# A minibinder against TATA-box-binding protein

Target sequence: MISVANLEIENVIVASHLGKDIELIKLATELPNARYSSSGNPSVIIELDRTNPKFIGHKRLKAAGVLFSNGKVLVTGIASLQEGKEIIAKLKSSIRDIDPKISTKRATKIENMVTRLNFGKRLDLQLISNAIPGSEYDPLRFQGLIIRVDNPLASFILFESGVAVITDIVSEAKAKKAFKELKNLIESSILA

Starting binder sequence: MSERIKRAKREMDEVLDTFSERNGATVLDYLKLEASIETIFDVLGGMGMSAEEYNYVFRELLR

All structures here were computed, so every effect on binding is a prediction, not a measurement.

## Binder helix 2 and the target's hydrophobic strands

With V43N and E53Q introduced into the starting design, binding was predicted to weaken. Binder Val43, on helix 2, had rested against the target's Phe159 and Val163, while binder Glu53, on helix 3, had only grazed target Arg141. The mutant could not be placed reliably on the target, so its new contacts were unknown. A polar asparagine plausibly suited that greasy patch poorly, since burying an amide without hydrogen-bond partners is costly. The starting design remained the running best.

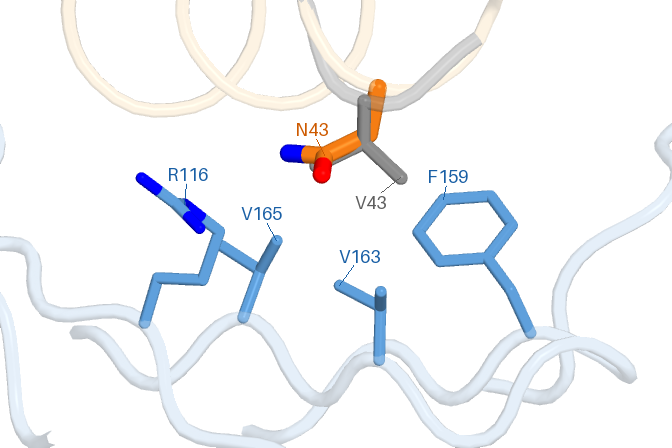
V43N is shown beside target Arg116, Phe159, Val163 and Val165, with the old side chain in gray, the new one in orange and target residues in blue. Only one of the repeated predictions is pictured each time, with dashes for its possible hydrogen bonds; the text goes by what most predictions agree on, which may be fewer bonds.

In terms of predicted binding, V43N with M49L made the binder far inferior to the running best. Met49, in a binder loop, had leaned on target Phe142, and again no dependable binding arrangement emerged. Because the previous mutant also carried V43N, the deeper loss suggested that M49L was a less favorable companion than E53Q, perhaps because leucine lacks methionine's flexible reach.

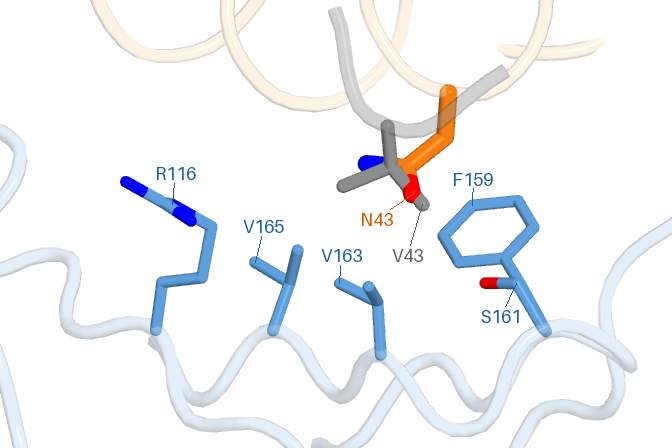
V43N is shown with target Arg116, Phe159, Ser161, Val163 and Val165.

What I40N with R63I did to computed binding was reduce it. Binder Ile40, on helix 2, had nestled among the target's Phe142, Ile157 and Phe159, whereas the binder's terminal Arg63 had only brushed target Glu136 and Arg148. The mutant's position was uncertain. Losing a hydrophobic side chain from that cluster seemed the likelier cause, although the replacements were not tested separately.

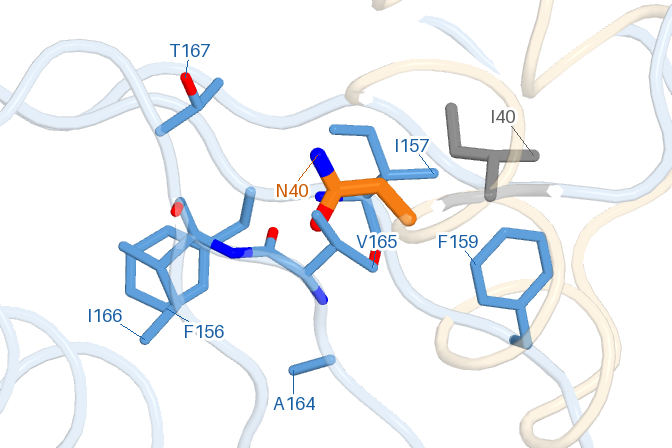
I40N is laid onto the earlier design's pose, near target Ile157, Phe159, Val165 and Thr167.

The pairing of L44S and M49Y seemed to hurt modelled binding. Binder Leu44 had lain against target Gln143 and Phe159, and binder Met49 against target Phe142. Serine offers little nonpolar surface, and tyrosine is bulkier and stiffer than methionine. Either could have spoiled the fit, and there was no trustworthy complex to tell them apart.

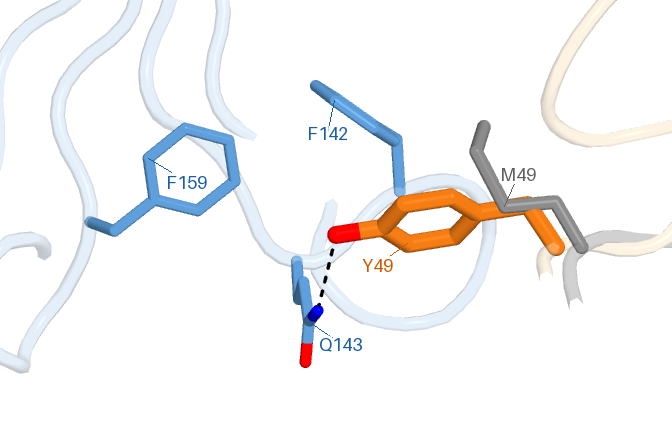
M49Y is shown with target Phe142, Gln143 and Phe159.

Modelled next were E38H and V43A, which appeared to impair binding. On binder helix 2, Glu38 had formed a salt bridge with target Arg60, which a mostly neutral histidine would be unlikely to preserve. Alanine would cover less of target Phe159 and Val163 than valine had. Both explanations remained inferences, as the mutant found no clear seat on the target.

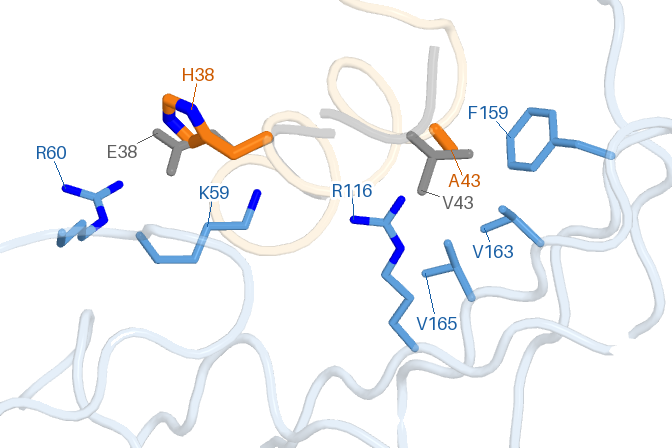
V43A and E38H are shown with target Lys59, Arg60, Arg116, Phe159, Val163 and Val165.

When L28V and L31V were introduced, binding was expected to weaken. Early in binder helix 2, Leu28 had reached target Ile13, Leu74 and Glu111, and binder Leu31 had met target Leu74 and Thr76. The new contacts could not be established. Valine is hydrophobic too, but it is shorter and less at home in a helix, so lost reach or helix stability may have mattered.

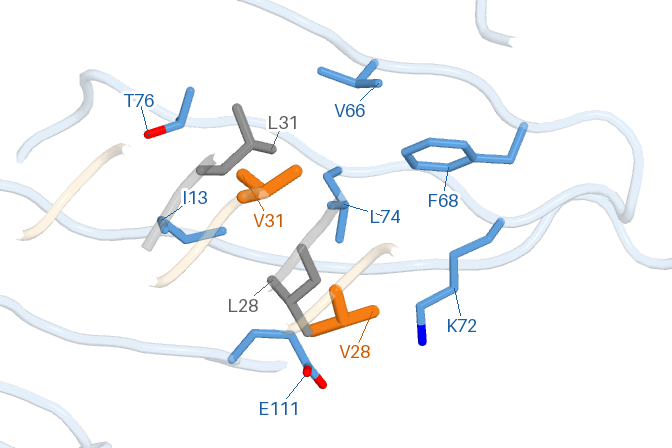
L31V and L28V are shown with target Ile13, Phe68, Leu74, Thr76 and Glu111.

## Binder helix 3 and the surface around target Phe142

E53V together with Y56D made the binder far inferior to the running best in predicted binding. On binder helix 3, Tyr56 had lain against target Arg141 and Phe142, while binder Glu53 was peripheral. No reliable complex was obtained. An aromatic ring can pack against both an arginine and a phenylalanine, and a small, charged aspartate probably could not stand in for it.

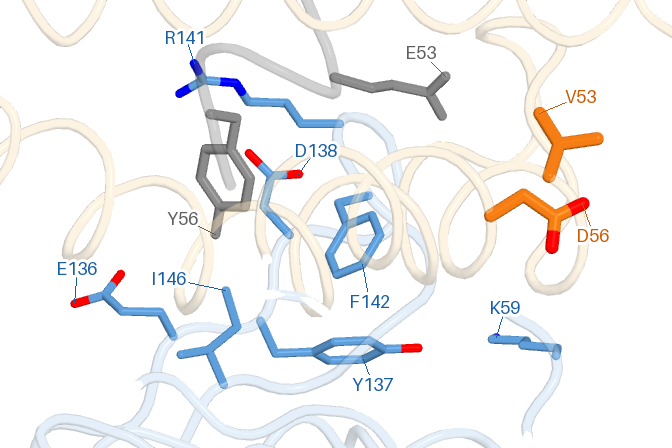
Y56D and E53V are laid onto the earlier design's pose, near target Glu136, Asp138, Arg141 and Phe142.

The computed effect of V43L with L61I was to reduce binding. Binder Leu61, on helix 3, had touched target Ile157 and made a backbone hydrogen bond to target Arg148; binder Val43 had fitted against target Phe159 and Val163. Both replacements kept hydrophobic character, yet the mutant's placement was unresolved, suggesting that shape mattered at one or both sites.

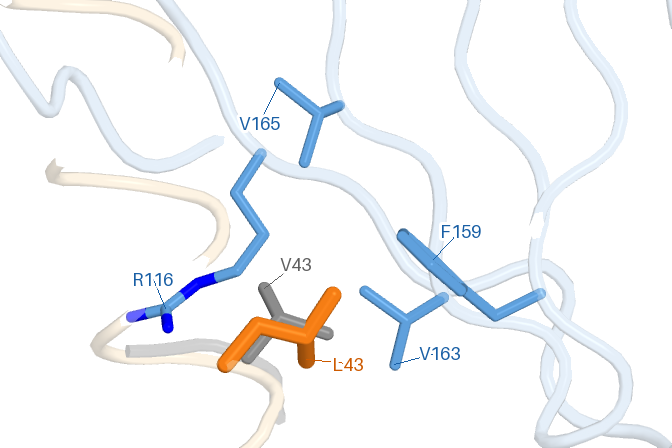
V43L is shown with target Arg116, Phe159, Val163 and Val165.

The combination of E60H and L62Y seemed not to matter for predicted binding. Binder Glu60 had sat against target Ile146 and Glu136, close to the latter's like charge. Histidine kept that packing without the repulsion, but lost a backbone hydrogen bond to target Arg148. Binder Tyr62 skimmed target Arg148, as leucine had, and also Thr167 and Asp168. Elsewhere, binder Tyr56 gained contact with target Asp138, while binder Arg63 approached the positive target Arg148. Gains and losses may have cancelled, and the starting design was retained.

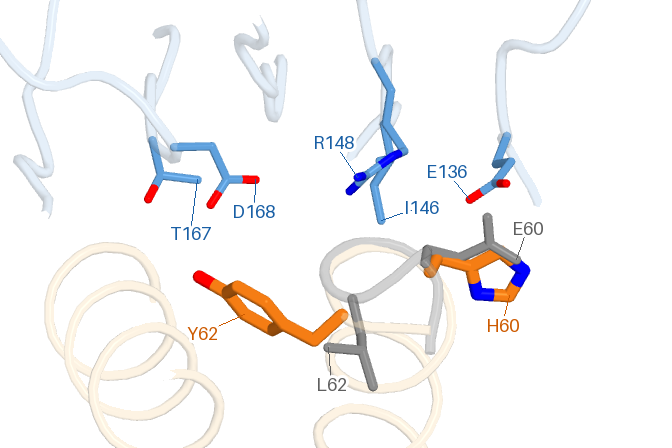
E60H and L62Y are shown with target Glu136, Ile146, Arg148, Thr167 and Asp168.

## The start of binder helix 2 and the patch at target Glu136

Modelling V27P with S36T indicated enhanced binding. Binder Pro27 kept valine's contact with target Phe68 and added target Asn41. Binder Thr36 preserved serine's hydrogen bond to target Thr167, although binder Leu31 lost touch with target Thr76. Proline often suits the beginning of a helix, and threonine adds a methyl group while keeping the hydroxyl, so either might have helped. Both were carried forward in the new running best.

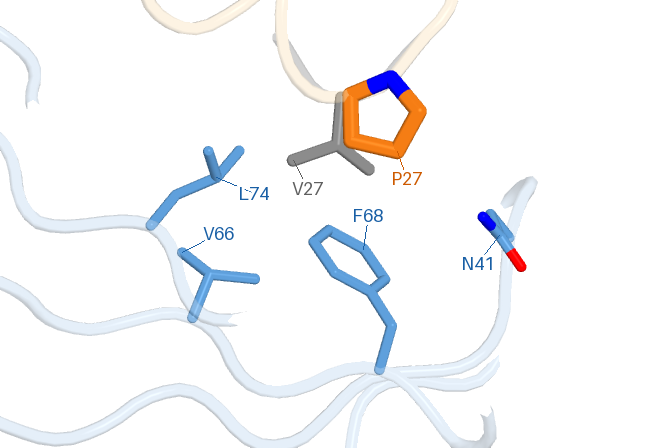
V27P is shown with target Asn41, Val66, Phe68 and Leu74.

With I40V and E60L added to that design, binding was predicted to stay about the same. Binder Val40 touched target Phe142 and Phe159, just as isoleucine did in the running best. Binder Leu60 retained the packing against target Glu136 and Ile146 and the backbone hydrogen bond to target Arg148, while shedding the like charge. Any benefit may have been small or offset by the smaller valine. Neither replacement was kept.

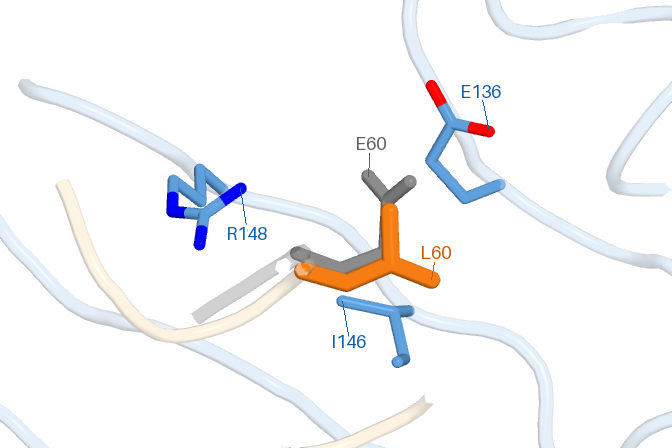
E60L is shown with target Glu136, Ile146 and Arg148.

For predicted binding, L28R with E60I made the binder far superior to the running best. Binder Arg28 traded leucine's packing against target Ile13 and Glu111 for a salt bridge with Glu111. Binder Ile60 held the contacts with target Glu136, Ile146 and Arg148 without glutamate's repulsion. Binder Leu31 also regained target Thr76, and binder Lys32 met target Asp168 while nearing the like-charged Arg148; binder Asp42 lost its salt bridge to target Arg116.

Charge relief at position 60 plausibly contributed, but the histidine and leucine mutants had offered it too and only tied. Isoleucine's shape or the accompanying replacements could have made the difference. This mutant became the running best.

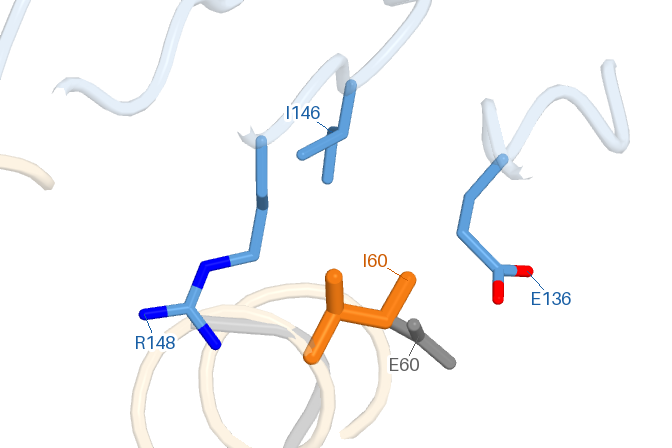
E60I is shown with target Glu136, Ile146 and Arg148.

## The central hydrophobic patch and its charged surroundings

What I40W with V43L did to modelled binding was reduce it sharply. Binder Ile40 had fitted among target Phe142, Ile157 and Phe159, and binder Val43 against target Arg116, Phe159 and Val163. Enlarging both side chains probably overcrowded this patch, though the mutant gave no convincing complex in which to check. It was set aside.

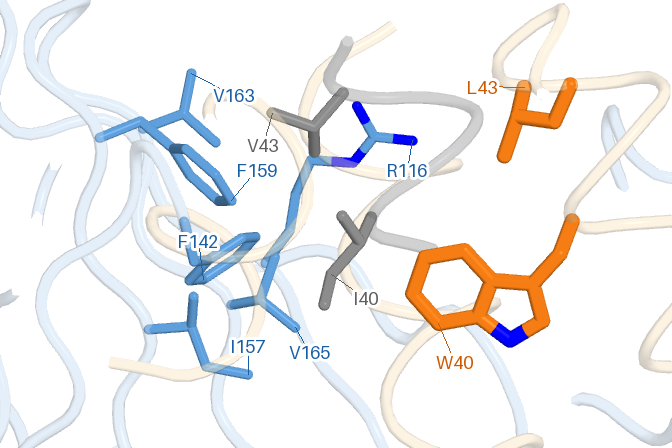
I40W and V43L are laid onto the earlier design's pose, near target Phe142, Ile157, Phe159 and Val163.

The pair R28L and E53Q seemed to help predicted binding. Restoring binder Leu28 exchanged the salt bridge for packing against target Ile13 and Glu111. Binder Gln53 settled against target Arg141 and hydrogen-bonded to its backbone, where glutamate had made only glancing contact; unlike a carboxylate, an amide can donate a hydrogen bond. Binder Lys32 lost both its salt bridge with target Asp168 and its closeness to target Arg148. This mutant became the running best, suggesting that Arg28 had not been essential to the earlier gain.

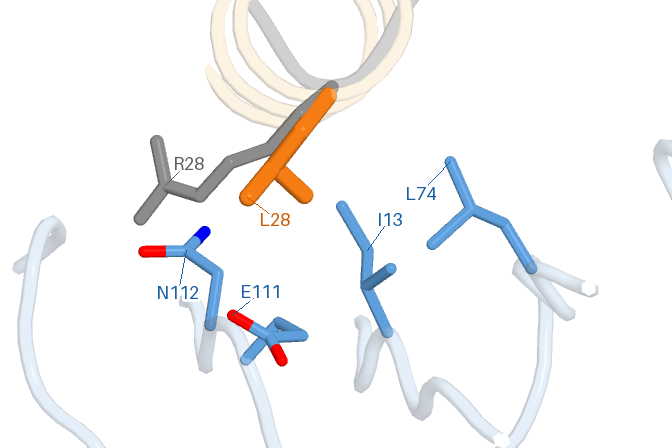
R28L is shown with target Ile13, Leu74, Glu111 and Asn112.

Modelled together, K9Y and Y56R appeared to impair binding severely. Position 9, on binder helix 1, made no lasting target contact before or after. Binder Tyr56 had touched target Asp138, Arg141 and Phe142 and hydrogen-bonded to the Asp138 backbone; arginine kept only Arg141 and added a salt bridge to target Glu136. Binder Glu52 gained a salt bridge to target Arg141, binder Gln53 shifted its packing from target Arg141 to Phe142, and binder Leu31 and Asp42 lost their packing against target Thr76 and Lys59, respectively. New charge pairs apparently could not compensate for the ring, although K9Y might also have disturbed the fold.

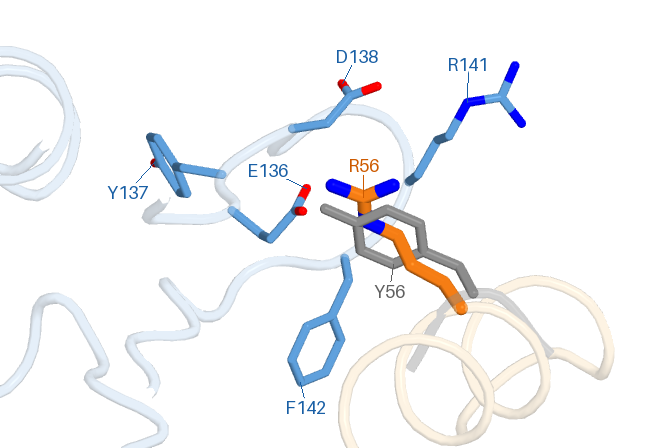
Y56R is shown with target Glu136, Tyr137, Asp138, Arg141 and Phe142.

When Y56R was introduced with R59E, binding was computed to weaken greatly. Arg59, on binder helix 3, had been near the like-charged target Arg141, so reversing its charge could in principle have helped. The mutant's contacts could not be determined, but the result again pointed to the loss of binder Tyr56. Neither Y56R mutant was carried forward.

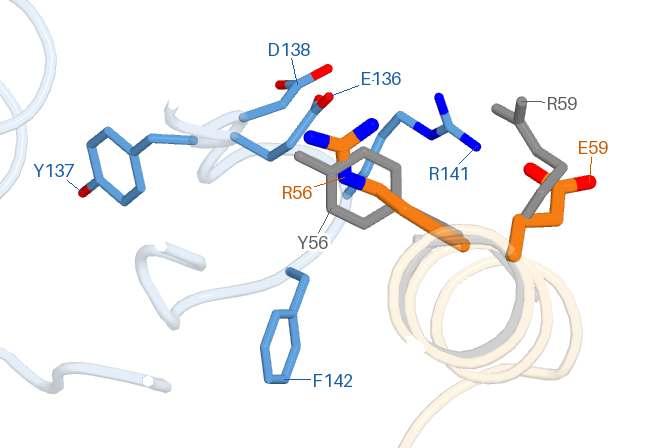
Y56R and R59E are shown with target Glu136, Tyr137, Asp138, Arg141 and Phe142.

K32R with E38D left the binder on par with the running best in expected binding. On helix 2, binder Arg32 kept lysine's contact with target Asn112 and formed a salt bridge with target Asp168, but approached the positive target Arg148. Binder Asp38 paired with target Arg60, whereas glutamate in the running best had no steady partner. Repulsion and the cost of shedding water may have absorbed these gains, and the replacements were not kept.

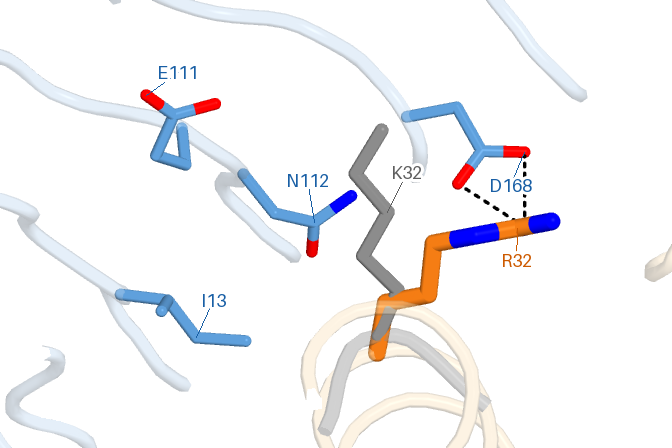
K32R is shown with target Ile13, Glu111, Asn112 and Asp168.

## The whole interface

The best design overall carried V27P, S36T, E53Q and E60I. It was predicted to bind far better than the starting design, and its interface was modelled with confidence.

Final binder sequence: MSERIKRAKREMDEVLDTFSERNGATPLDYLKLEATIETIFDVLGGMGMSAEQYNYVFRILLR

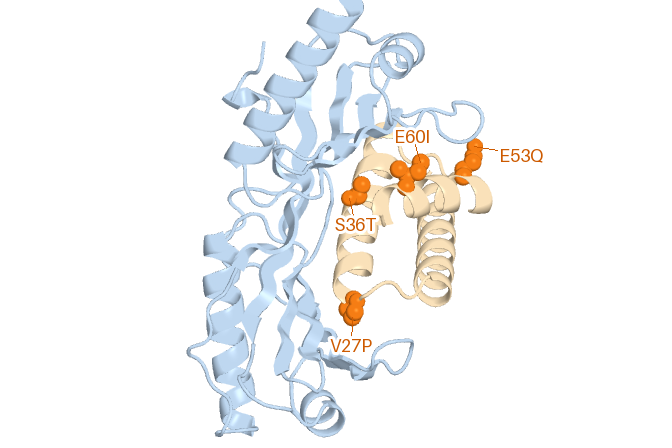
The whole final complex is shown with the target in pale blue, the binder in pale orange and the side chains that differ from the start as orange spheres.

The predictions favored a closely fitted hydrophobic face on binder helix 2: leucines at 28 and 31, isoleucine or perhaps valine at 40, valine at 43 and leucine at 44, the last three gathered around target Phe159, followed by Met49 in the loop. On helix 3 they favored an aromatic Tyr56 against target Asp138, Arg141 and Phe142. Binder Pro27 beside target Phe68, the Thr36 hydroxyl at target Thr167, the Gln53 amide at target Arg141 and an uncharged Ile60 beside target Glu136 all accompanied gains, though none was tested alone.

The predictions disfavored mutants with polar side chains at binder positions 40, 43 or 44, a bulky ring at 40, a larger or smaller residue at 43, or a charge in place of Tyr56. Added salt bridges brought no consistent predicted benefit, so the favored approach was to preserve the hydrophobic and aromatic fit and refine the contacts around it.